Client: The target is the MsrB domain of rice chloroplastic peptide methionine sulfoxide reductase B3: EEEWEAILSPEQFRILRLKGTEYPGTGEYDKLFAEGVYECAGCGTPLYKSSTKFNSGCGWPAFYEGFPGAIARTPDPDGRRIEITCAACGGHLGHVFKGEGFNTPTDERHCVNSISLKFIPA

The starting design is a 74-residue minibinder: GLKRIREKYKDLQNYAHISKNLPSLEELYKMAKAMKKFYSEQEEQENEPMEKMRKETLKILDELIKLLEEELNQ

Predicted structure:
């Protein structure tokens, strides 16, 4: 964690390692729909393709699917939500919500902090 | 009271990926006000899931803010 603290900004550290969340509508990528790939800001692992990003209105970037094996899922202790993390480094991304009716291929909403991601344009 | 504030925080978690750990009441109040501003300023959504989420979230936020103002003013 000291090593992470040395290479991450204070806000990146708070979110990726301390499992914080950004305020809705404040993230760099909230309204970004350009073509490219979103990588883990901590370790650089590719996590989401821009083609899976959709507008959910929630105030955070929303994706309906990550790259195979890239996203780890862990139920919150209360069983209500499912935390999503980078499978490679454990960085906190946010939560996935299911069955909301957004008419996407998966009917899942990976609701992700912008600061947890780094966008790489195509 | 705090119990009802925690219950409303859990209700909010159904729609948002906010922290599983309850922040300080002052931080929660700031977050709730910012969220209310964000969702209130959105235009009414034609997409039904989006509009449902916006309306339900605003309802939860209104009650949460009321509870927080009562607690912080005591």
């Amino acid at each position: 964690e000291e090593e992470w603290e040395a290479i991450l900004s204070p806000e990146q550290f708070r979110i990726l390692r301390l499992k914080g969340t950004e305020y809705p509508g404040t993230g760099e990528y909230d309204k970004l729909f350009a073509e490219g790939v979103y990588e883990c800001a901590g370790c650089g692992t590719p996590l989401y393709k821009s083609s899976t990003k959709f507008n959910s209105g929630c105030g955070w970037p929303a994706f309906y699917e990550g790259f195979p094996g890239a996203i780890a899922r862990t139920p919150d202790p209360d069983g209500r939500r499912i935390e999503i993390t980078c499978a490679a480094c454990g960085g906190h991304l946010g939560h996935v919500f299911k069955g909301e009716g957004f008419n996407t291929p998966t009917d899942e909403r990976h609701c992700v902090n912008s600061i947890s991601l780094k966008f790489i344009p195509a | 009271g705090l119990k009802r504030i925690r219950e409303k925080y859990k209700d909010l978690q159904n729609y948002a990926h906010i922290s599983k750990n309850l922040p300080s009441l002052e931080e929660l109040y700031k977050m709730a006000k910012a969220m209310k501003k964000f969702y209130s300023e959105q235009e009414e959504q034609e997409n039904e899931p989006m509009e449902k989420m916006r309306k339900e979230t605003l309802k939860i936020l209104d009650e949460l803010i009321k509870l927080l103002e009562e607690e912080l003013n005591q």

Where do they meet?

Consultant: A binder loop sets A16 and H17 against target W60, while helix 1 reaches target R80, R81 and R109. Helix 2 covers target Y23, P24 and C58, and helix 3 rests on target F102. All structures and outcomes here are computed, not measured.

Client: What does mutating the binder with Q13E/H17V/M50S do?

Consultant: Computed binding stays about level, so the start remains the current lead. Valine cannot make H17's side-chain hydrogen bonds to target T21, W60 and N113, but the new arrangement is too uncertain to interpret.

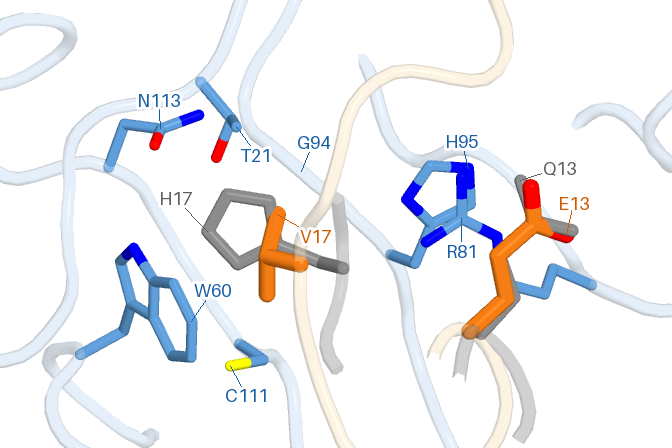
H17V and Q13E near target T21, W60 and R81, with old side chains gray, new ones orange and target residues blue. In every panel, a dashed line is a polar contact in that particular model; a bond that most other predictions lack is treated as absent in the text.

Client: And Q13D/Y15E/K20W?

Consultant: This design is neither favored nor disfavored by the calculation, and is set aside. Acids might suit the target arginines beside helix 1, but no reliable pose emerges to support that.

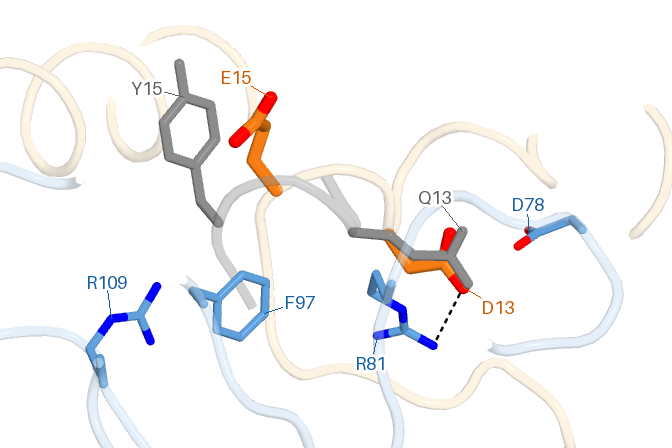
Q13D and Y15E near target R81 and R109.

Client: What about H17P/K20E?

Consultant: It is predicted to bind better and becomes the current lead. Binder P17 gives up histidine's side-chain hydrogen bonds but still touches target W60 and C111, and its backbone bonds to target T21. Proline may steady the loop. Binder E20 settles against target D76 and P77, which lysine only grazed, despite the nearby negative charge of target D78.

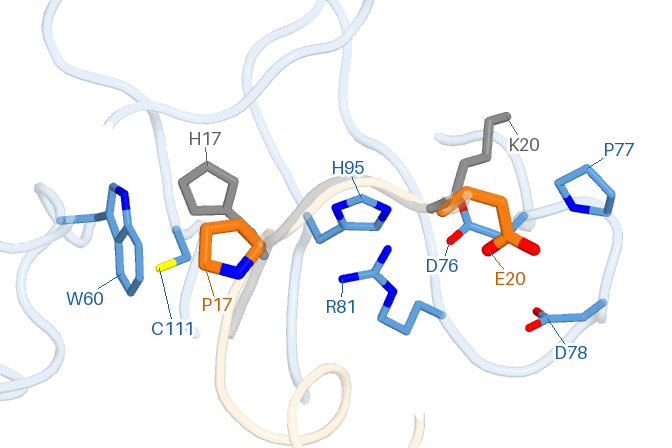
H17P and K20E near target W60, D76 and P77.

Client: How does K10E/Y15F/S19P/P49I fare?

Consultant: Computed binding goes up, and all four are kept. Binder P19 rests on target T21, which serine hardly reached, and may stiffen the loop further. The others retain their contacts, though binder E10 plausibly suits positive target R80, and binder I49 offers target F102 a larger hydrophobic partner. No single mutation can be credited.

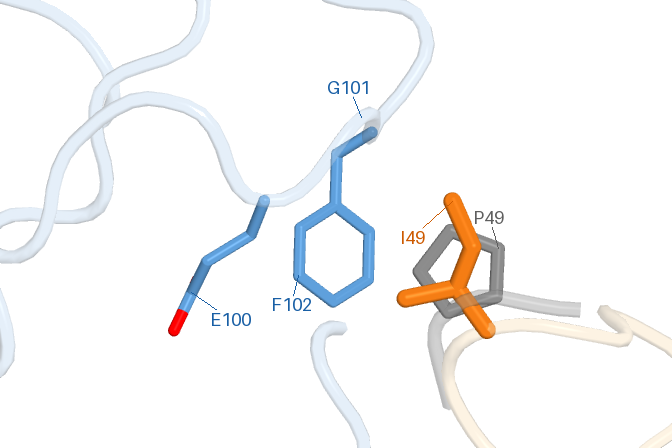
P49I beside target G101 and F102.

Client: What happens with P17I/M50H?

Consultant: The pair is predicted to be harmful. Binder I17 reaches target H95 and F97, and binder H50 hydrogen-bonds to the backbone of target N55 and S56. However, binder Q13 loses a hydrogen bond to target R80. Added contacts may not repay that loss or a looser loop.

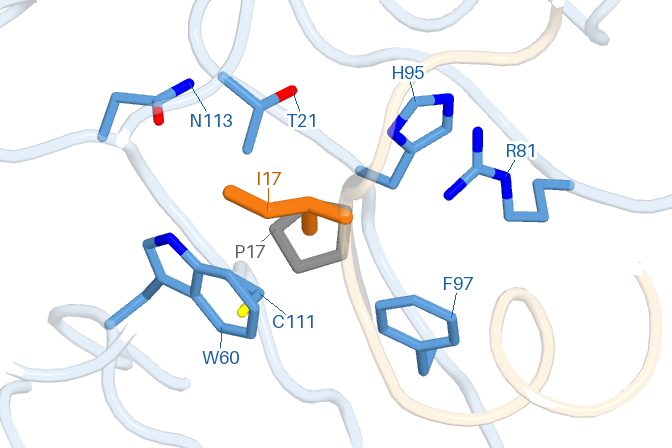
P17I among target W60, H95 and F97.

Client: And A16R/P17F/A34Y/M53Y?

Consultant: Computed binding goes down sharply, with no dependable pose. Compact A16 and P17 in the binder sat against target W60, so crowding is plausible.

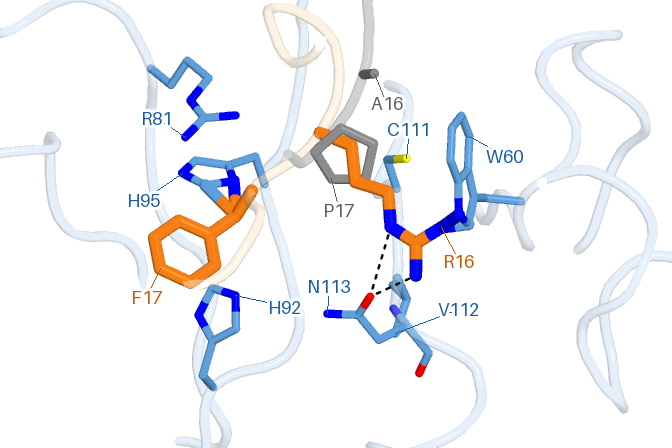
P17F and A16R near target W60 and C111.

Client: What about F15Y/Q42K/I49P?

Consultant: It is predicted to bind worse. Binder K42 touches target G57 without glutamine's hydrogen bond to its backbone, and binder P19 leaves target T21. Either could matter, while positions 15 and 49 keep their partners.

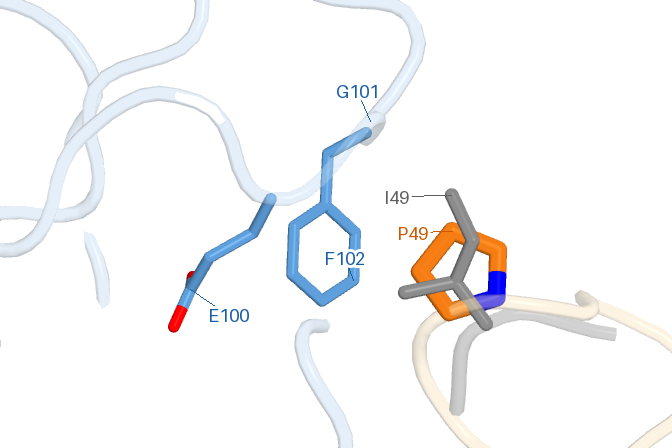
I49P beside target G101 and F102.

Client: And N14Y/A16V/P17G/I18E?

Consultant: The calculation strongly disfavors it and cannot place it reliably. Binder residues 16 to 18 made backbone hydrogen bonds to target R81 and T21, an arrangement that flexible glycine and altered neighbors may unsettle.

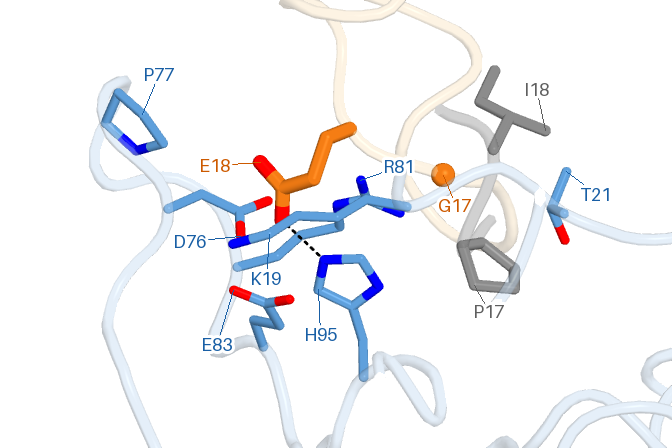
P17G and I18E near target T21 and R81, with the old binder overlaid on the new pose.

Client: What does N14L/A16L/E20P do?

Consultant: Computed binding goes down. Binder residues 10, 13 and 14 lose hydrogen bonds to target R80, and binder P20 largely withdraws from target D76 and P77. Binder L16 keeps alanine's contacts. A new salt bridge from binder E10 to target R80 apparently cannot compensate.

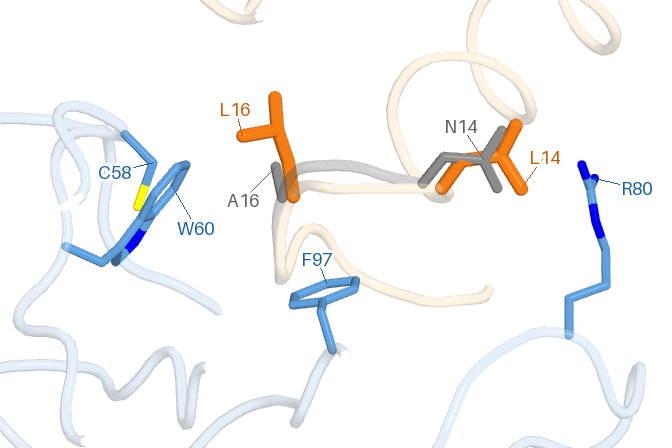
A16L and N14L near target W60 and R80.

Client: How about K30E/M53N/T57I?

Consultant: This set is predicted to be helpful and joins the current lead. The contacts don't explain why: binder residue 30 still only skims target Y23, residue 53 eases off target F102, and residue 57 has no consistent target partner.

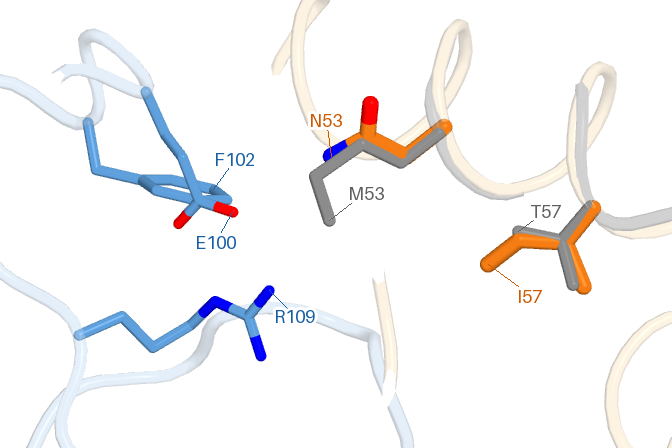
M53N and T57I shown with target F102.

Client: And A16I/F38Y?

Consultant: The design is disfavored by the calculation. Binder I16 still meets target W60, and binder Y38 still covers target P24, G25 and G59, but binder Q42 loses its bond to target G57. Branched isoleucine may fit the loop poorly.

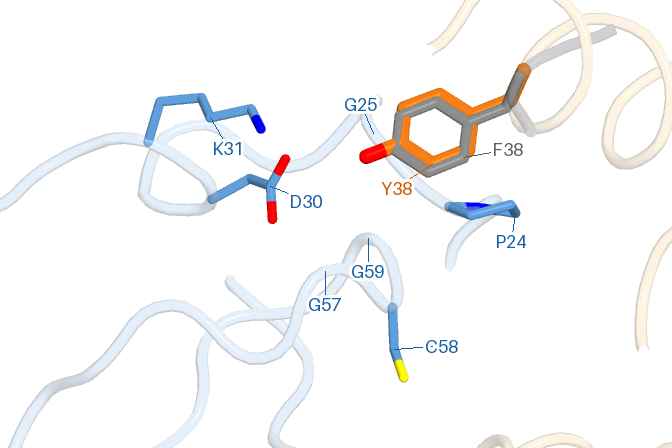
F38Y beside target P24, G25 and G59.

Client: What about E10Y/F15Y/P19S?

Consultant: It is predicted to bind worse. Binder Y10 scarcely reaches target R80, binder Q13 loses its bond there, and serine gives up proline's packing against target T21. Position 15 keeps its backbone bond to target R109.

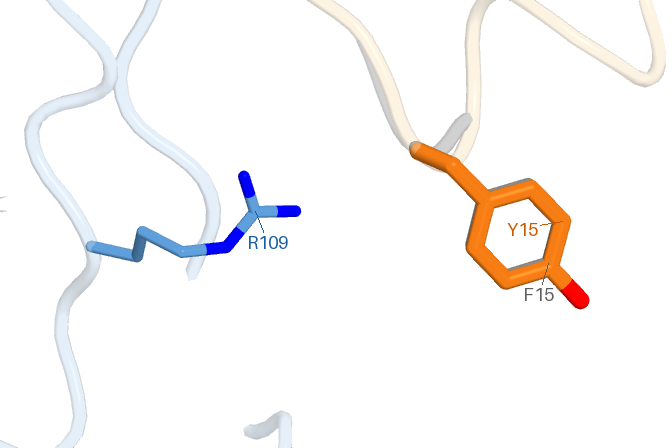
F15Y beside target R109.

Client: And E10Y/Q13L?

Consultant: Computed binding goes down steeply. Both new side chains still touch the target arginines, but neither position hydrogen-bonds to target R80 any longer. That charged patch seems to need polar partners.

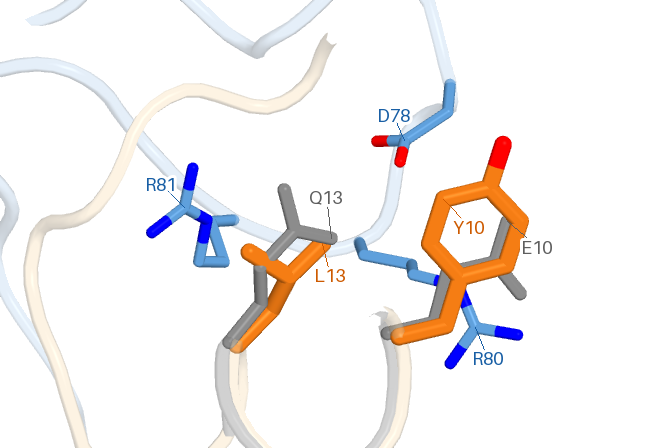
Q13L and E10Y near target R80 and R81.

Client: What comes of E10Y/P19S/I49P/M50Y?

Consultant: It is predicted to be very harmful. Binder M50 lay across target N55, S56, G57 and F102, whereas the stiffer tyrosine keeps only G57. Position 19 again loosens from target T21. Binder Y10 retains its contacts here, so the cost may lie elsewhere.

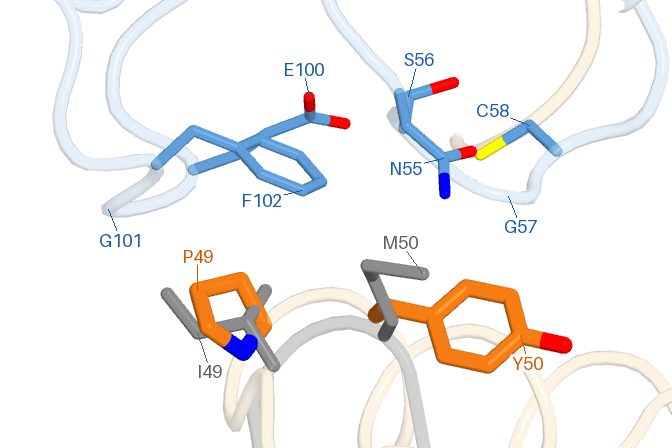
M50Y and I49P near target G57 and F102.

Client: And N14W/F15W/I49D?

Consultant: That design is predicted to bind far worse. The tryptophans add packing against target R80 and C58, but binder D49 loses isoleucine's hold on target G101 and F102. A charged side chain probably suits that nonpolar surface badly.

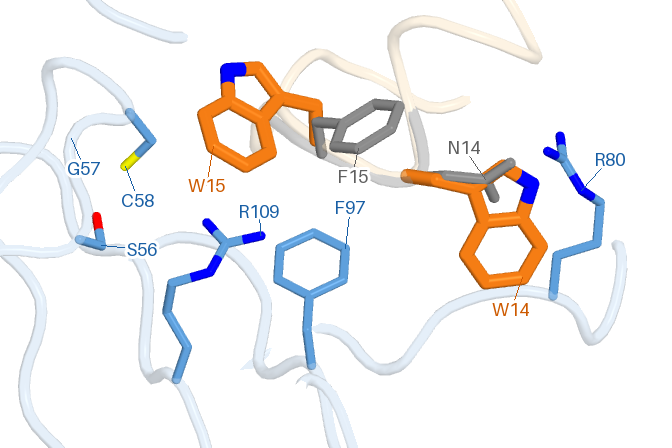
F15W and N14W near target C58, R80 and R109.

Client: What about F15Y/F38Y?

Consultant: The pair is predicted to be harmless but no gain, so the current lead stands. Both residues keep their contacts, although binder Q42 again loses its bond. This suggests that the accompanying mutations drove the earlier declines involving these tyrosines.

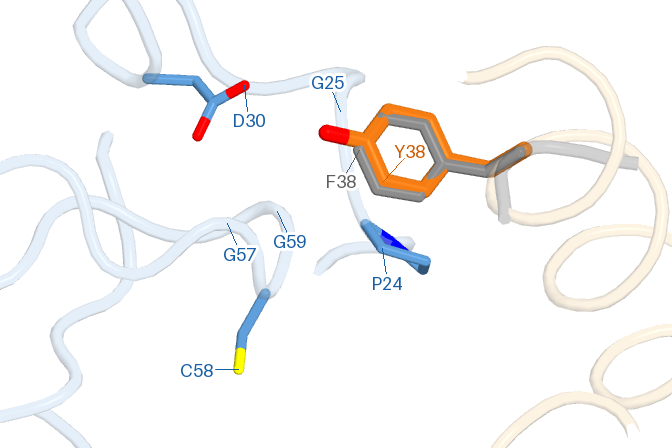
F38Y near target P24, G25 and G59.

Client: How does P19T/M31Y/Q45Y/M50H do?

Consultant: It is heavily disfavored by the calculation, despite new hydrogen bonds to the target backbone at E22, N55, S56 and G57. Binder residue 19 shifts from target T21 to G20, and binder P17 and E20 shed contacts, so a disturbed loop may outweigh those gains.

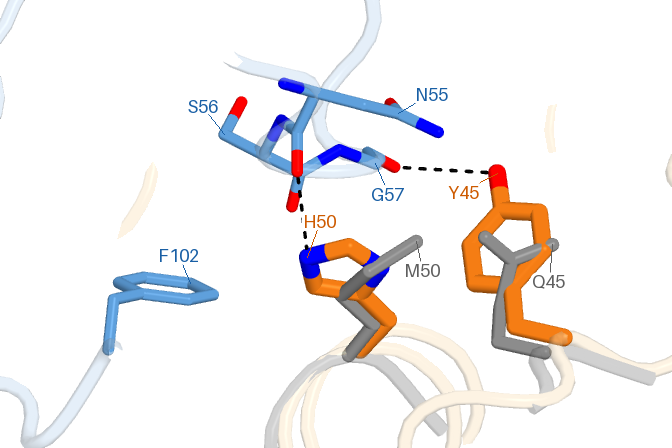
M50H and Q45Y near target N55, S56 and G57.

Client: And I18W/M50N?

Consultant: Computed binding goes far down. Binder W18 spreads over target T21, Y23, P24 and W60, but binder N50 loses methionine's contact with target F102 while bonding to target N55. Either loop bulk or lost hydrophobic packing could be responsible.

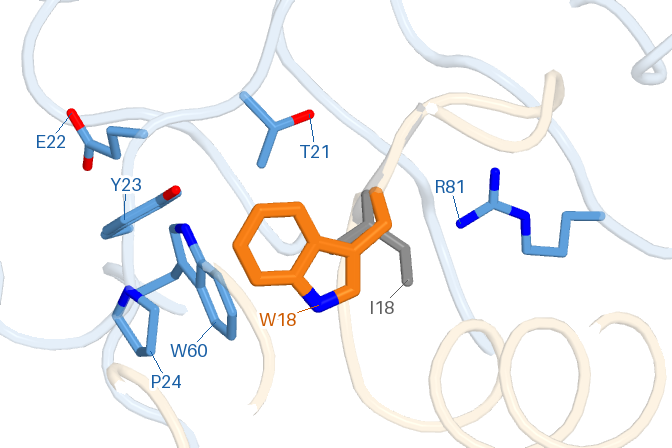
I18W among target T21, Y23, P24 and W60.

Client: Which design comes out best overall?

Consultant: The one combining H17P/K20E, K10E/Y15F/S19P/P49I and K30E/M53N/T57I. It is predicted to bind far better than the start, with moderate confidence in its interface. Its sequence is: GLKRIREKYEDLQNFAPIPENLPSLEELYEMAKAMKKFYSEQEEQENEIMEKNRKEILKILDELIKLLEEELNQ

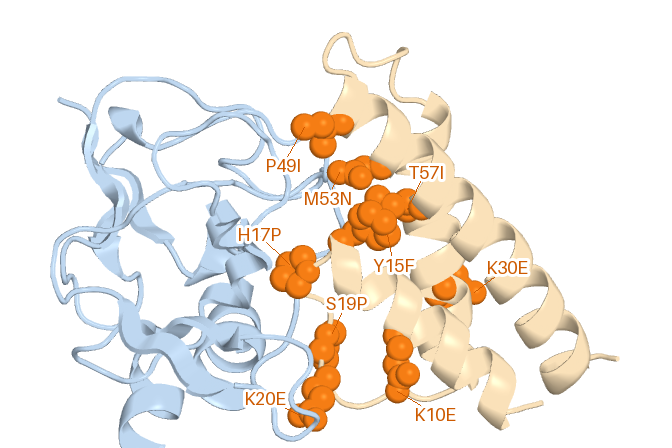
The final complex, with the target pale blue, the binder pale orange and side chains changed from the start as orange spheres.

Client: What does this target want from a binder?

Consultant: The predictions favor a compact, probably rigid binder loop against target W60 and T21: alanine at 16, prolines at 17 and 19, and backbone hydrogen bonds from 16 and 18 to target R81. They favor polar binder E10 and Q13 beside target R80, and hydrophobic binder I49 and M50 over target F102. On helix 2, binder M31, A34, M35 and F38 give target Y23 and P24 a nonpolar cover. Phenylalanine or tyrosine appears acceptable at binder positions 15 and 38.

The calculation disfavors designs that enlarge binder A16, remove the loop prolines, put tyrosine at 10, or replace I49 or M50 in the improved binder. Since mutations came in groups, these preferences are inferences. Avoid adding bulk or hydrogen bonds at the expense of existing contacts, because computed binding repeatedly goes down with that trade.